# A helical minibinder against phosphoribosyl-AMP cyclohydrolase

The target is a bacterial phosphoribosyl-AMP cyclohydrolase: MSKLNYNDKGLIPAIIQDIDTGEVLMLGYMNKESLRLTLSTGDAWFFSRSRQELWHKGETSGNFIKVVEIRKDCEDNSLLVKARPMGPVCHTGNRNCFFQTLDGDD

The starting design is an 86-residue minibinder: GLAERAEREMKAELRQARSIDELFEVAVKYYKLIPANSAHQRSAKRVFEARARVLLRRSLGPGRDELIEREVSELAAIFERVFRLQ

Backbone model:
Amino acid sequence: MSKLNYNDKGLIPAIIQDIDTGEVLMLGYMNKESLRLTLSTGDAWFFSRSRQELWHKGETSGNFIKVVEIRKDCEDNSLLVKARPMGPVCHTGNRNCFFQTLDGDD
Amino acid sequence: GLAERAEREMKAELRQARSIDELFEVAVKYYKLIPANSAHQRSAKRVFEARARVLLRRSLGPGRDELIEREVSELAAIFERVFRLQ
């Protein structure tokens, strides 16, 4: 990861993939600071385009995404982050996951 | 079949997305149900691109068509990347 091509807004897309299952968990954007925090803490940090602020994924829920490996994976200047989630990652279009079921429905 | 239903449902959700973030949440929800490099994926991609264009026009305003199309193209490449990871 010696060179990264950030877009005109200083962001690079990051696809988060469960290293054990191969499942794509989410896509987020990183700026230089959120990537620095991701590398130093081992937790996935993003930059929220809508809130214009750093975002520590899982901070409210405790369900952090533990980073195992980061690759610059493709010619399109994106990151592939292989990680282990500590718990459910929200699948909905909402910013919160308060509708997750307790019985583990798929 | 299942891919045909998934395509229809995905396209409906894409059309209602209110942000670029929501567009990708929809893509992550459906990518495993639609084969990569399929007619179903290409159909969903066109709707993804059309909706992204609407959202970017609202954000950037008139007179920015070249910038909007460049950004749509970049977003579409990421969309395809997600499907290739299945």

The site is a patch of the target's strands, where Pro13, Ile15, Met26, Leu27 and Leu80 form a hydrophobic surface with Val24 from an adjoining loop. Polar and charged residues line the rim. The binder lays helices 2 and 4 across this patch.

All structures and binding effects here are computed, so they are plausible estimates rather than measurements. Each step edits the template, meaning the best binder so far.

## Helix 4 on the strands

The first step changes isoleucine 78, which rests on the target's Pro13 and Leu27, to tryptophan. The variant's predicted grip on the target loosens. No reliable pose emerges, but the indole may be too bulky for the space that isoleucine fills.

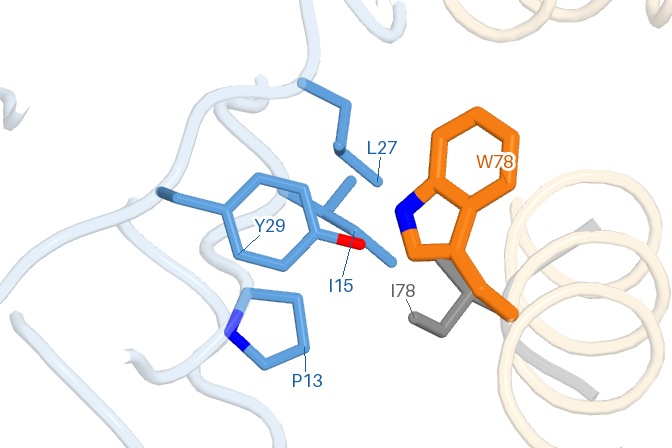
Isoleucine 78 to tryptophan, laid onto the template's pose, with the old side chain gray, the new one orange and target Pro13, Ile15, Leu27 and Tyr29 blue. Each close-up shows one of several predicted models, with close polar atoms joined by dashes; a bond that most other predictions lack is treated as absent in the text.

Step two pairs leucine 75 to methionine with leucine 85 to glutamine. Leu75 grazes the target's Tyr29, while Leu85 sits against its Ile15, Val24 and Leu80. Engagement with the target is expected to fade, and the binder's placement becomes uncertain. A polar amide on that hydrophobic surface is a reasonable suspect, though the two edits cannot be separated.

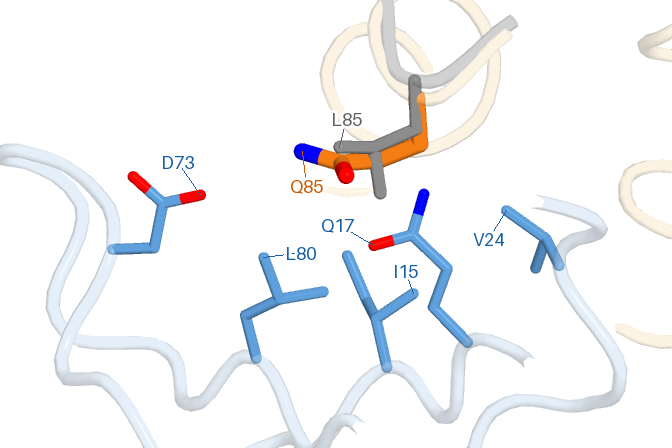
Leucine 85 to glutamine, overlaid on the template's pose, near target Ile15, Val24 and Leu80.

Step three changes only leucine 85 to methionine, at the same hydrophobic spot. This is predicted to impair binding. There is no dependable pose to inspect, and so conservative an edit offers no obvious explanation.

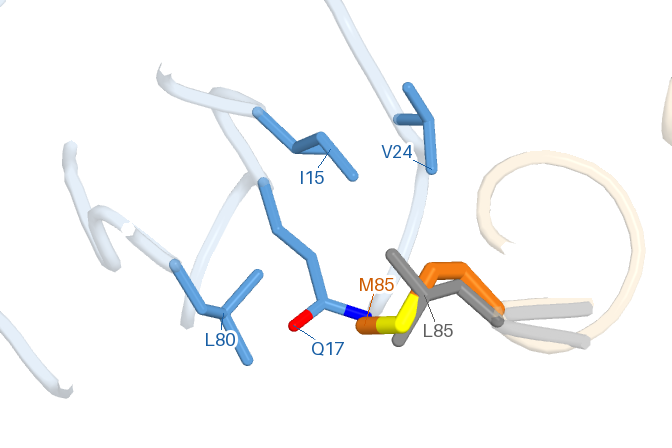
Leucine 85 to methionine, overlaid on the template's pose, with target Ile15, Gln17, Val24 and Leu80.

Step four takes arginine 84, which only brushes the target's Asp76, to glutamine. With glutamine introduced, the predicted affinity holds about steady. The pose shifts and Gln84 finds no lasting partner, suggesting that the arginine contributes little here. The starting design remains the template.

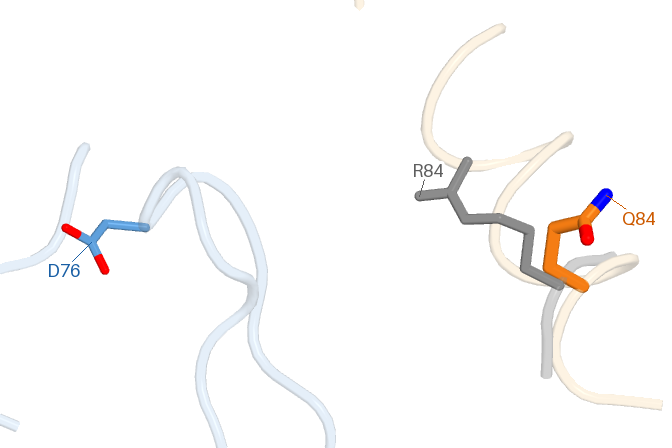
Arginine 84 to glutamine beside target Asp76.

## The loops bordering the patch

Step five changes tyrosine 31 to phenylalanine. The tyrosine lies against the target's Val24 and hydrogen-bonds to its backbone. The modelled grip loosens, with no well-defined pose. Phenylalanine lacks only the hydroxyl, so the backbone hydrogen bond probably helps hold helix 2 in place.

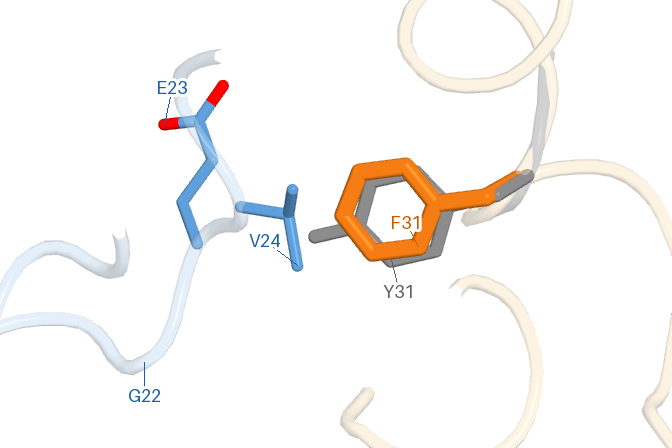
Tyrosine 31 to phenylalanine, superposed on the template's pose, by target Gly22, Glu23 and Val24.

In step six the edit is leucine 67 to glutamate, at a position with no persistent target contact. The computed engagement intensifies, and this variant becomes the template. Glu67 forms a salt bridge with the target's Lys9. The target's Arg49 also changes partners, leaving the binder's Ile20 and Asp21 for its Glu71. The gain plausibly comes from matching an acidic stretch of helix 4 to these basic loop residues.

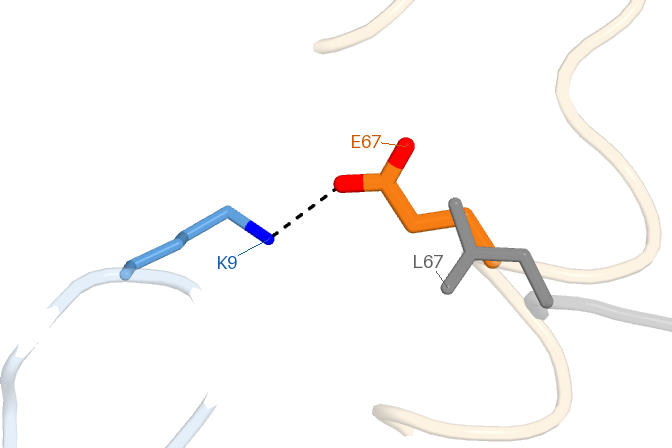
Leucine 67 to glutamate beside target Lys9.

## Around the target's Val24

Step seven tries leucine 85 to methionine on the new template, where the leucine touches the target's Ile15 and Val24. The edit is expected to make little difference to binding and is not kept. Methionine retains those contacts and reaches the target's Gln17. Elsewhere, binder Arg64 approaches target Lys9 while binder Arg18 leaves target Arg95, perhaps trading one repulsion for another.

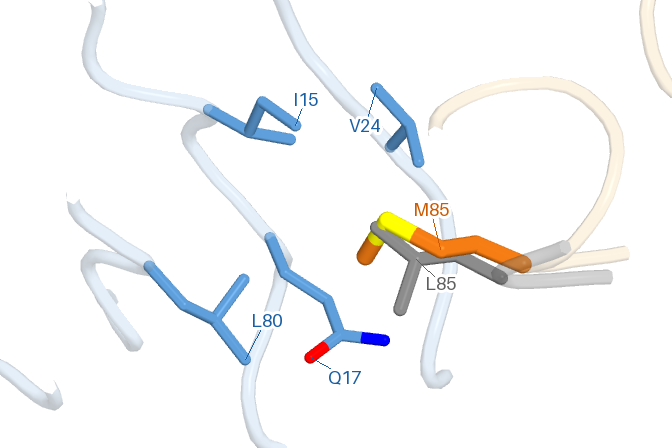
Leucine 85 to methionine among target Ile15, Gln17, Val24 and Leu80.

Step eight changes leucine 85, still against the target's Ile15 and Val24, to lysine. The predicted affinity falls steeply, and the binder has no convincing placement. Lysine is about as long and flexible as methionine, so the likely problem is its charge, which is costly to bury among hydrophobic side chains.

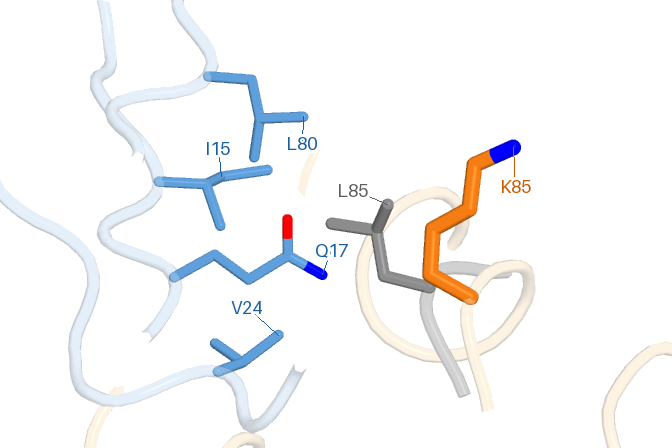
Leucine 85 to lysine, laid onto the template's pose, near target Ile15, Gln17, Val24 and Leu80.

Step nine takes lysine 32, in glancing contact with the target's Glu23, to phenylalanine. The computed grip loosens greatly, leaving the pose in doubt. So light a contact hardly explains a loss this large, although lysine may supply a longer-range attraction to the glutamate that an aromatic ring cannot.

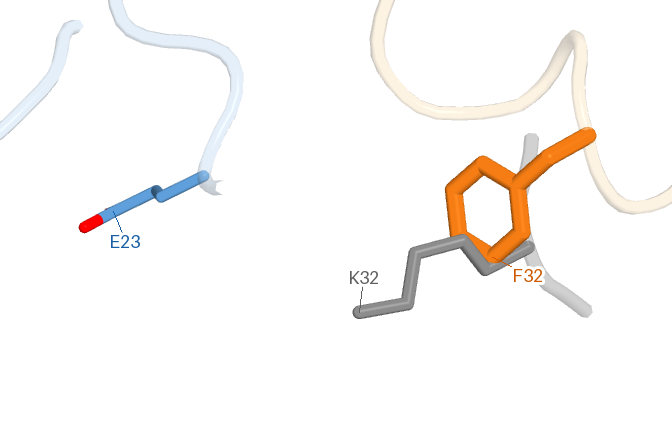
Lysine 32 to phenylalanine beside target Glu23.

## From the charged rim across the patch

Step ten changes glutamate 71, which forms salt bridges with the target's Lys9 and Arg49, to valine. The modelled engagement fades sharply. No trustworthy pose results, but valine cannot make those salt bridges, and its β-branched side chain is also less at home in a helix. Either could contribute.

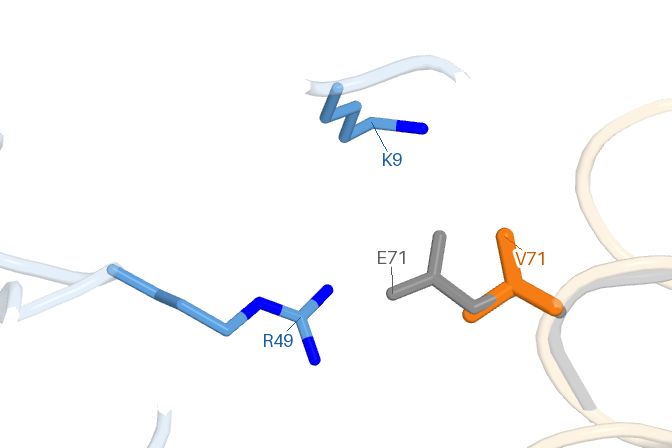
Glutamate 71 to valine, overlaid on the template's pose, with target Lys9 and Arg49.

Step eleven changes isoleucine 78, seated on the target's Pro13 and Leu27, to arginine. The edit is predicted to impair binding, and the pose is again unresolved. Taken with the tryptophan result, this suggests that the spot prefers a compact, nonpolar side chain.

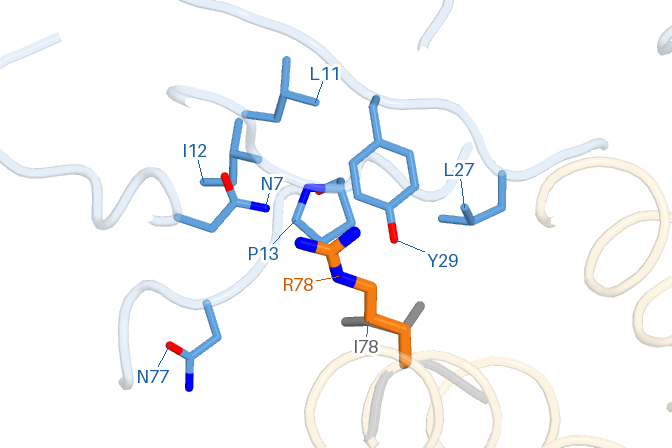
Isoleucine 78 to arginine, superposed on the template's pose, with target residues including Asn7, Pro13, Leu27 and Tyr29.

Step twelve takes tyrosine 31 to arginine, where the tyrosine meets both the side chain and the backbone of target Val24. With arginine in place, the expected affinity drops a long way, and no clear pose remains. Arginine can donate hydrogen bonds, but its flexible, charged chain presumably cannot stand in for a hydroxyl held on a rigid ring.

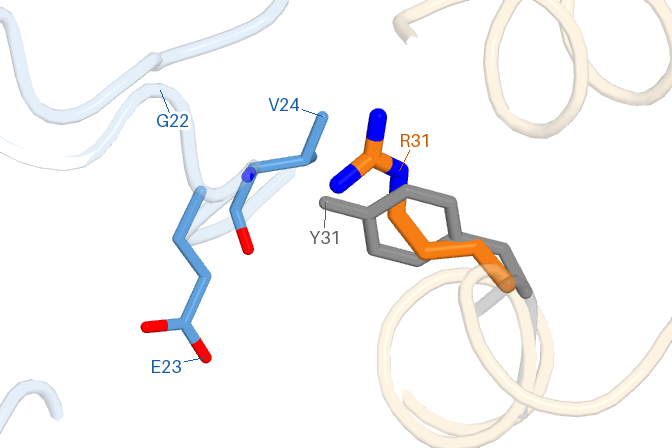
Tyrosine 31 to arginine, laid onto the template's pose, by target Gly22, Glu23 and Val24.

## The target's Ser50 loop and the strands

Step thirteen combines serine 19 to aspartate with leucine 85 to methionine. Ser19, in the loop before helix 2, has no regular partner, and Leu85 lies on the target's Ile15 and Val24. The predicted grip tightens, so both edits join Glu67 in the template.

Asp19 rests against the target's Ser50 and hydrogen-bonds to it, while Met85 again adds target Gln17. Along helix 2, Phe24 picks up the target's Gly28 and Tyr29, and Val28 its Leu27. Methionine alone is about neutral on the same template, so the gain probably comes from the aspartate, by itself or in concert with Met85.

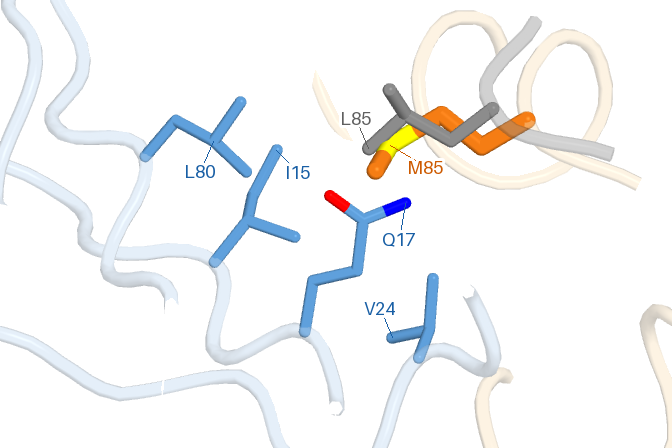
Leucine 85 to methionine in the paired variant, with target Ile15, Gln17, Val24 and Leu80.

Step fourteen pairs aspartate 21 to serine with isoleucine 78 to methionine. Asp21 skims the target's Ser48, Arg49 and Ser50, and Ile78 covers its Pro13 and Leu27. Engagement is expected to fade badly, with no settled pose. Losing a negative charge near target Arg49 could be responsible, as could losing isoleucine's compact shape, and this pair does not distinguish between them.

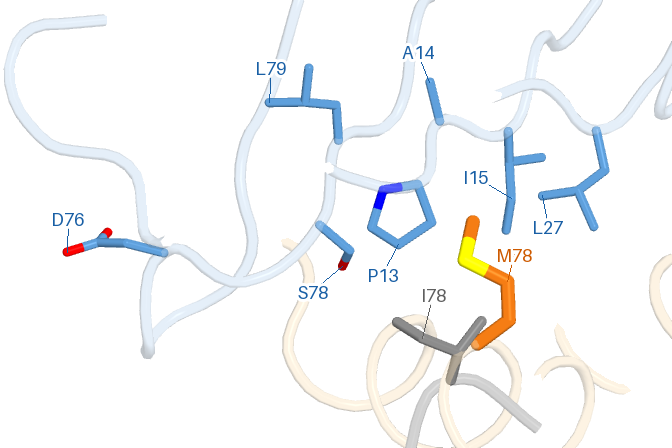
Isoleucine 78 to methionine, overlaid on the template's pose, with target residues including Pro13, Ile15 and Leu27.

## The contact face of helix 2

Step fifteen changes phenylalanine 24, which lies across the target's Leu27, Gly28 and Tyr29, to tyrosine. The edit is predicted to improve binding and is carried forward. Tyr24 gives up target Gly28 but stays on the other residues and adds a hydrogen bond to target Tyr29. That bond may help, or the ring may simply sit more comfortably.

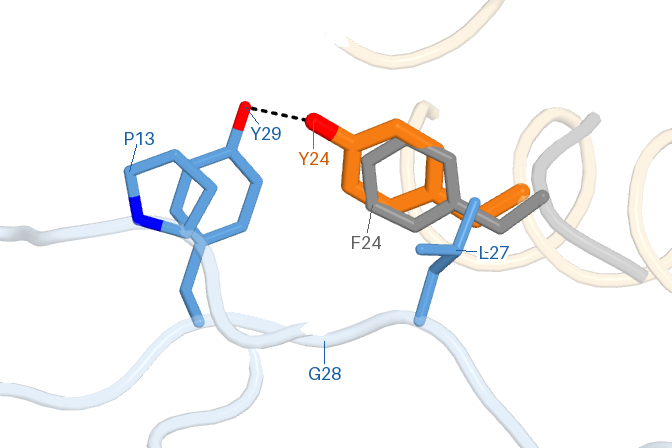
Phenylalanine 24 to tyrosine against target Pro13, Leu27, Gly28 and Tyr29.

Step sixteen takes tyrosine 31, still touching and hydrogen-bonded to the target's Val24, to valine. The computed affinity falls heavily, and the binder cannot be placed with confidence. Valine has neither the reach nor the hydroxyl, which fits the idea from the other edits here that the position needs both.

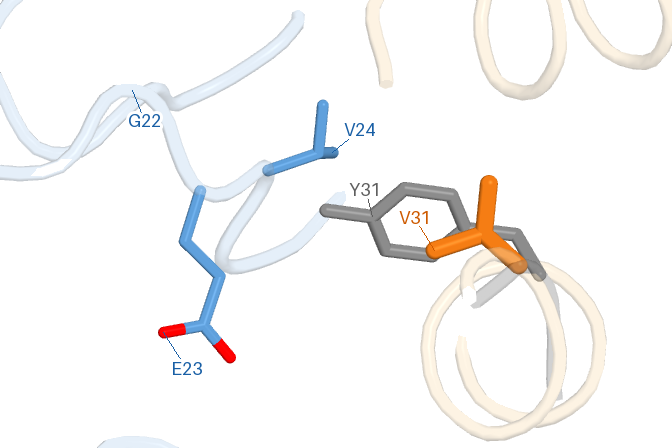
Tyrosine 31 to valine, superposed on the template's pose, by target Gly22, Glu23 and Val24.

Step seventeen changes tyrosine 24 to leucine. The tyrosine contacts the target's Leu27 and Tyr29 and hydrogen-bonds to the latter. The modelled grip tightens, and the edit is kept. Leucine touches the same residues without the hydrogen bond, so that bond appears dispensable. Binder Asp21 now leans on target Arg49, while binder Glu74 meets target Pro13 and hydrogen-bonds to target Asn7. A smaller side chain may let both helices settle more snugly.

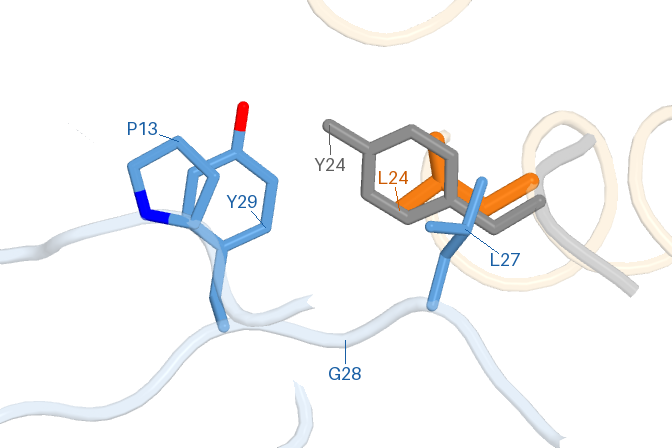
Tyrosine 24 to leucine against target Pro13, Leu27, Gly28 and Tyr29.

## The whole interface

The best design of the series carries Asp19, Leu24, Glu67 and Met85. It is predicted to bind far better than the starting design, and its interface is modelled with confidence.

Its sequence is: GLAERAEREMKAELRQARDIDELLEVAVKYYKLIPANSAHQRSAKRVFEARARVLLRRSLGPGRDEEIEREVSELAAIFERVFRMQ

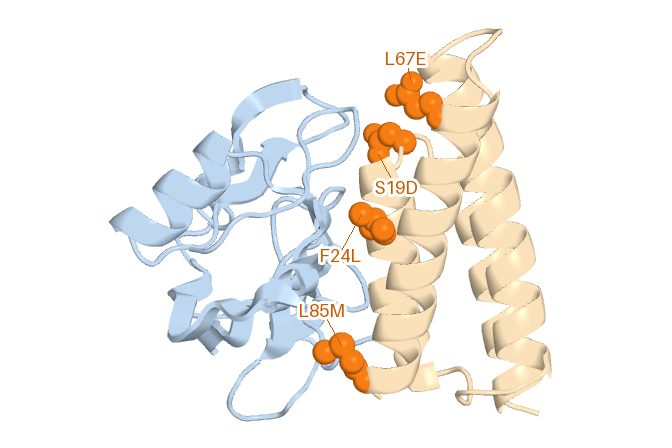
The final complex, with the target pale blue, the binder pale orange and the side chains that differ from the start as orange spheres.

The predictions favor a hydrophobic center built from medium-sized side chains. Binder Ile78 covers the target's Pro13, Ile15 and Leu27, and binder Leu24 outranks both aromatics tried over target Leu27 and Tyr29. The binder's Val28 and Val82 complete this surface, though neither is varied. Position 85, over target Ile15 and Val24, does best with a nonpolar residue, and the merit of methionine relative to leucine depends on the rest of the binder.

Around that center, the predictions favor matched polar partners. They call for tyrosine at binder position 31 to reach the backbone of target Val24, glutamates at 67 and 71 facing target Lys9 and Arg49, and lysine at 32 beside target Glu23. Aspartates at binder positions 19 and 21 appear to suit the target's Ser50 loop, although both are tested only in paired edits. The things to avoid are extra bulk or charge at binder position 78, lysine at 85, loss of the tyrosine at 31, and hydrophobic replacements for the charges at 32 and 71.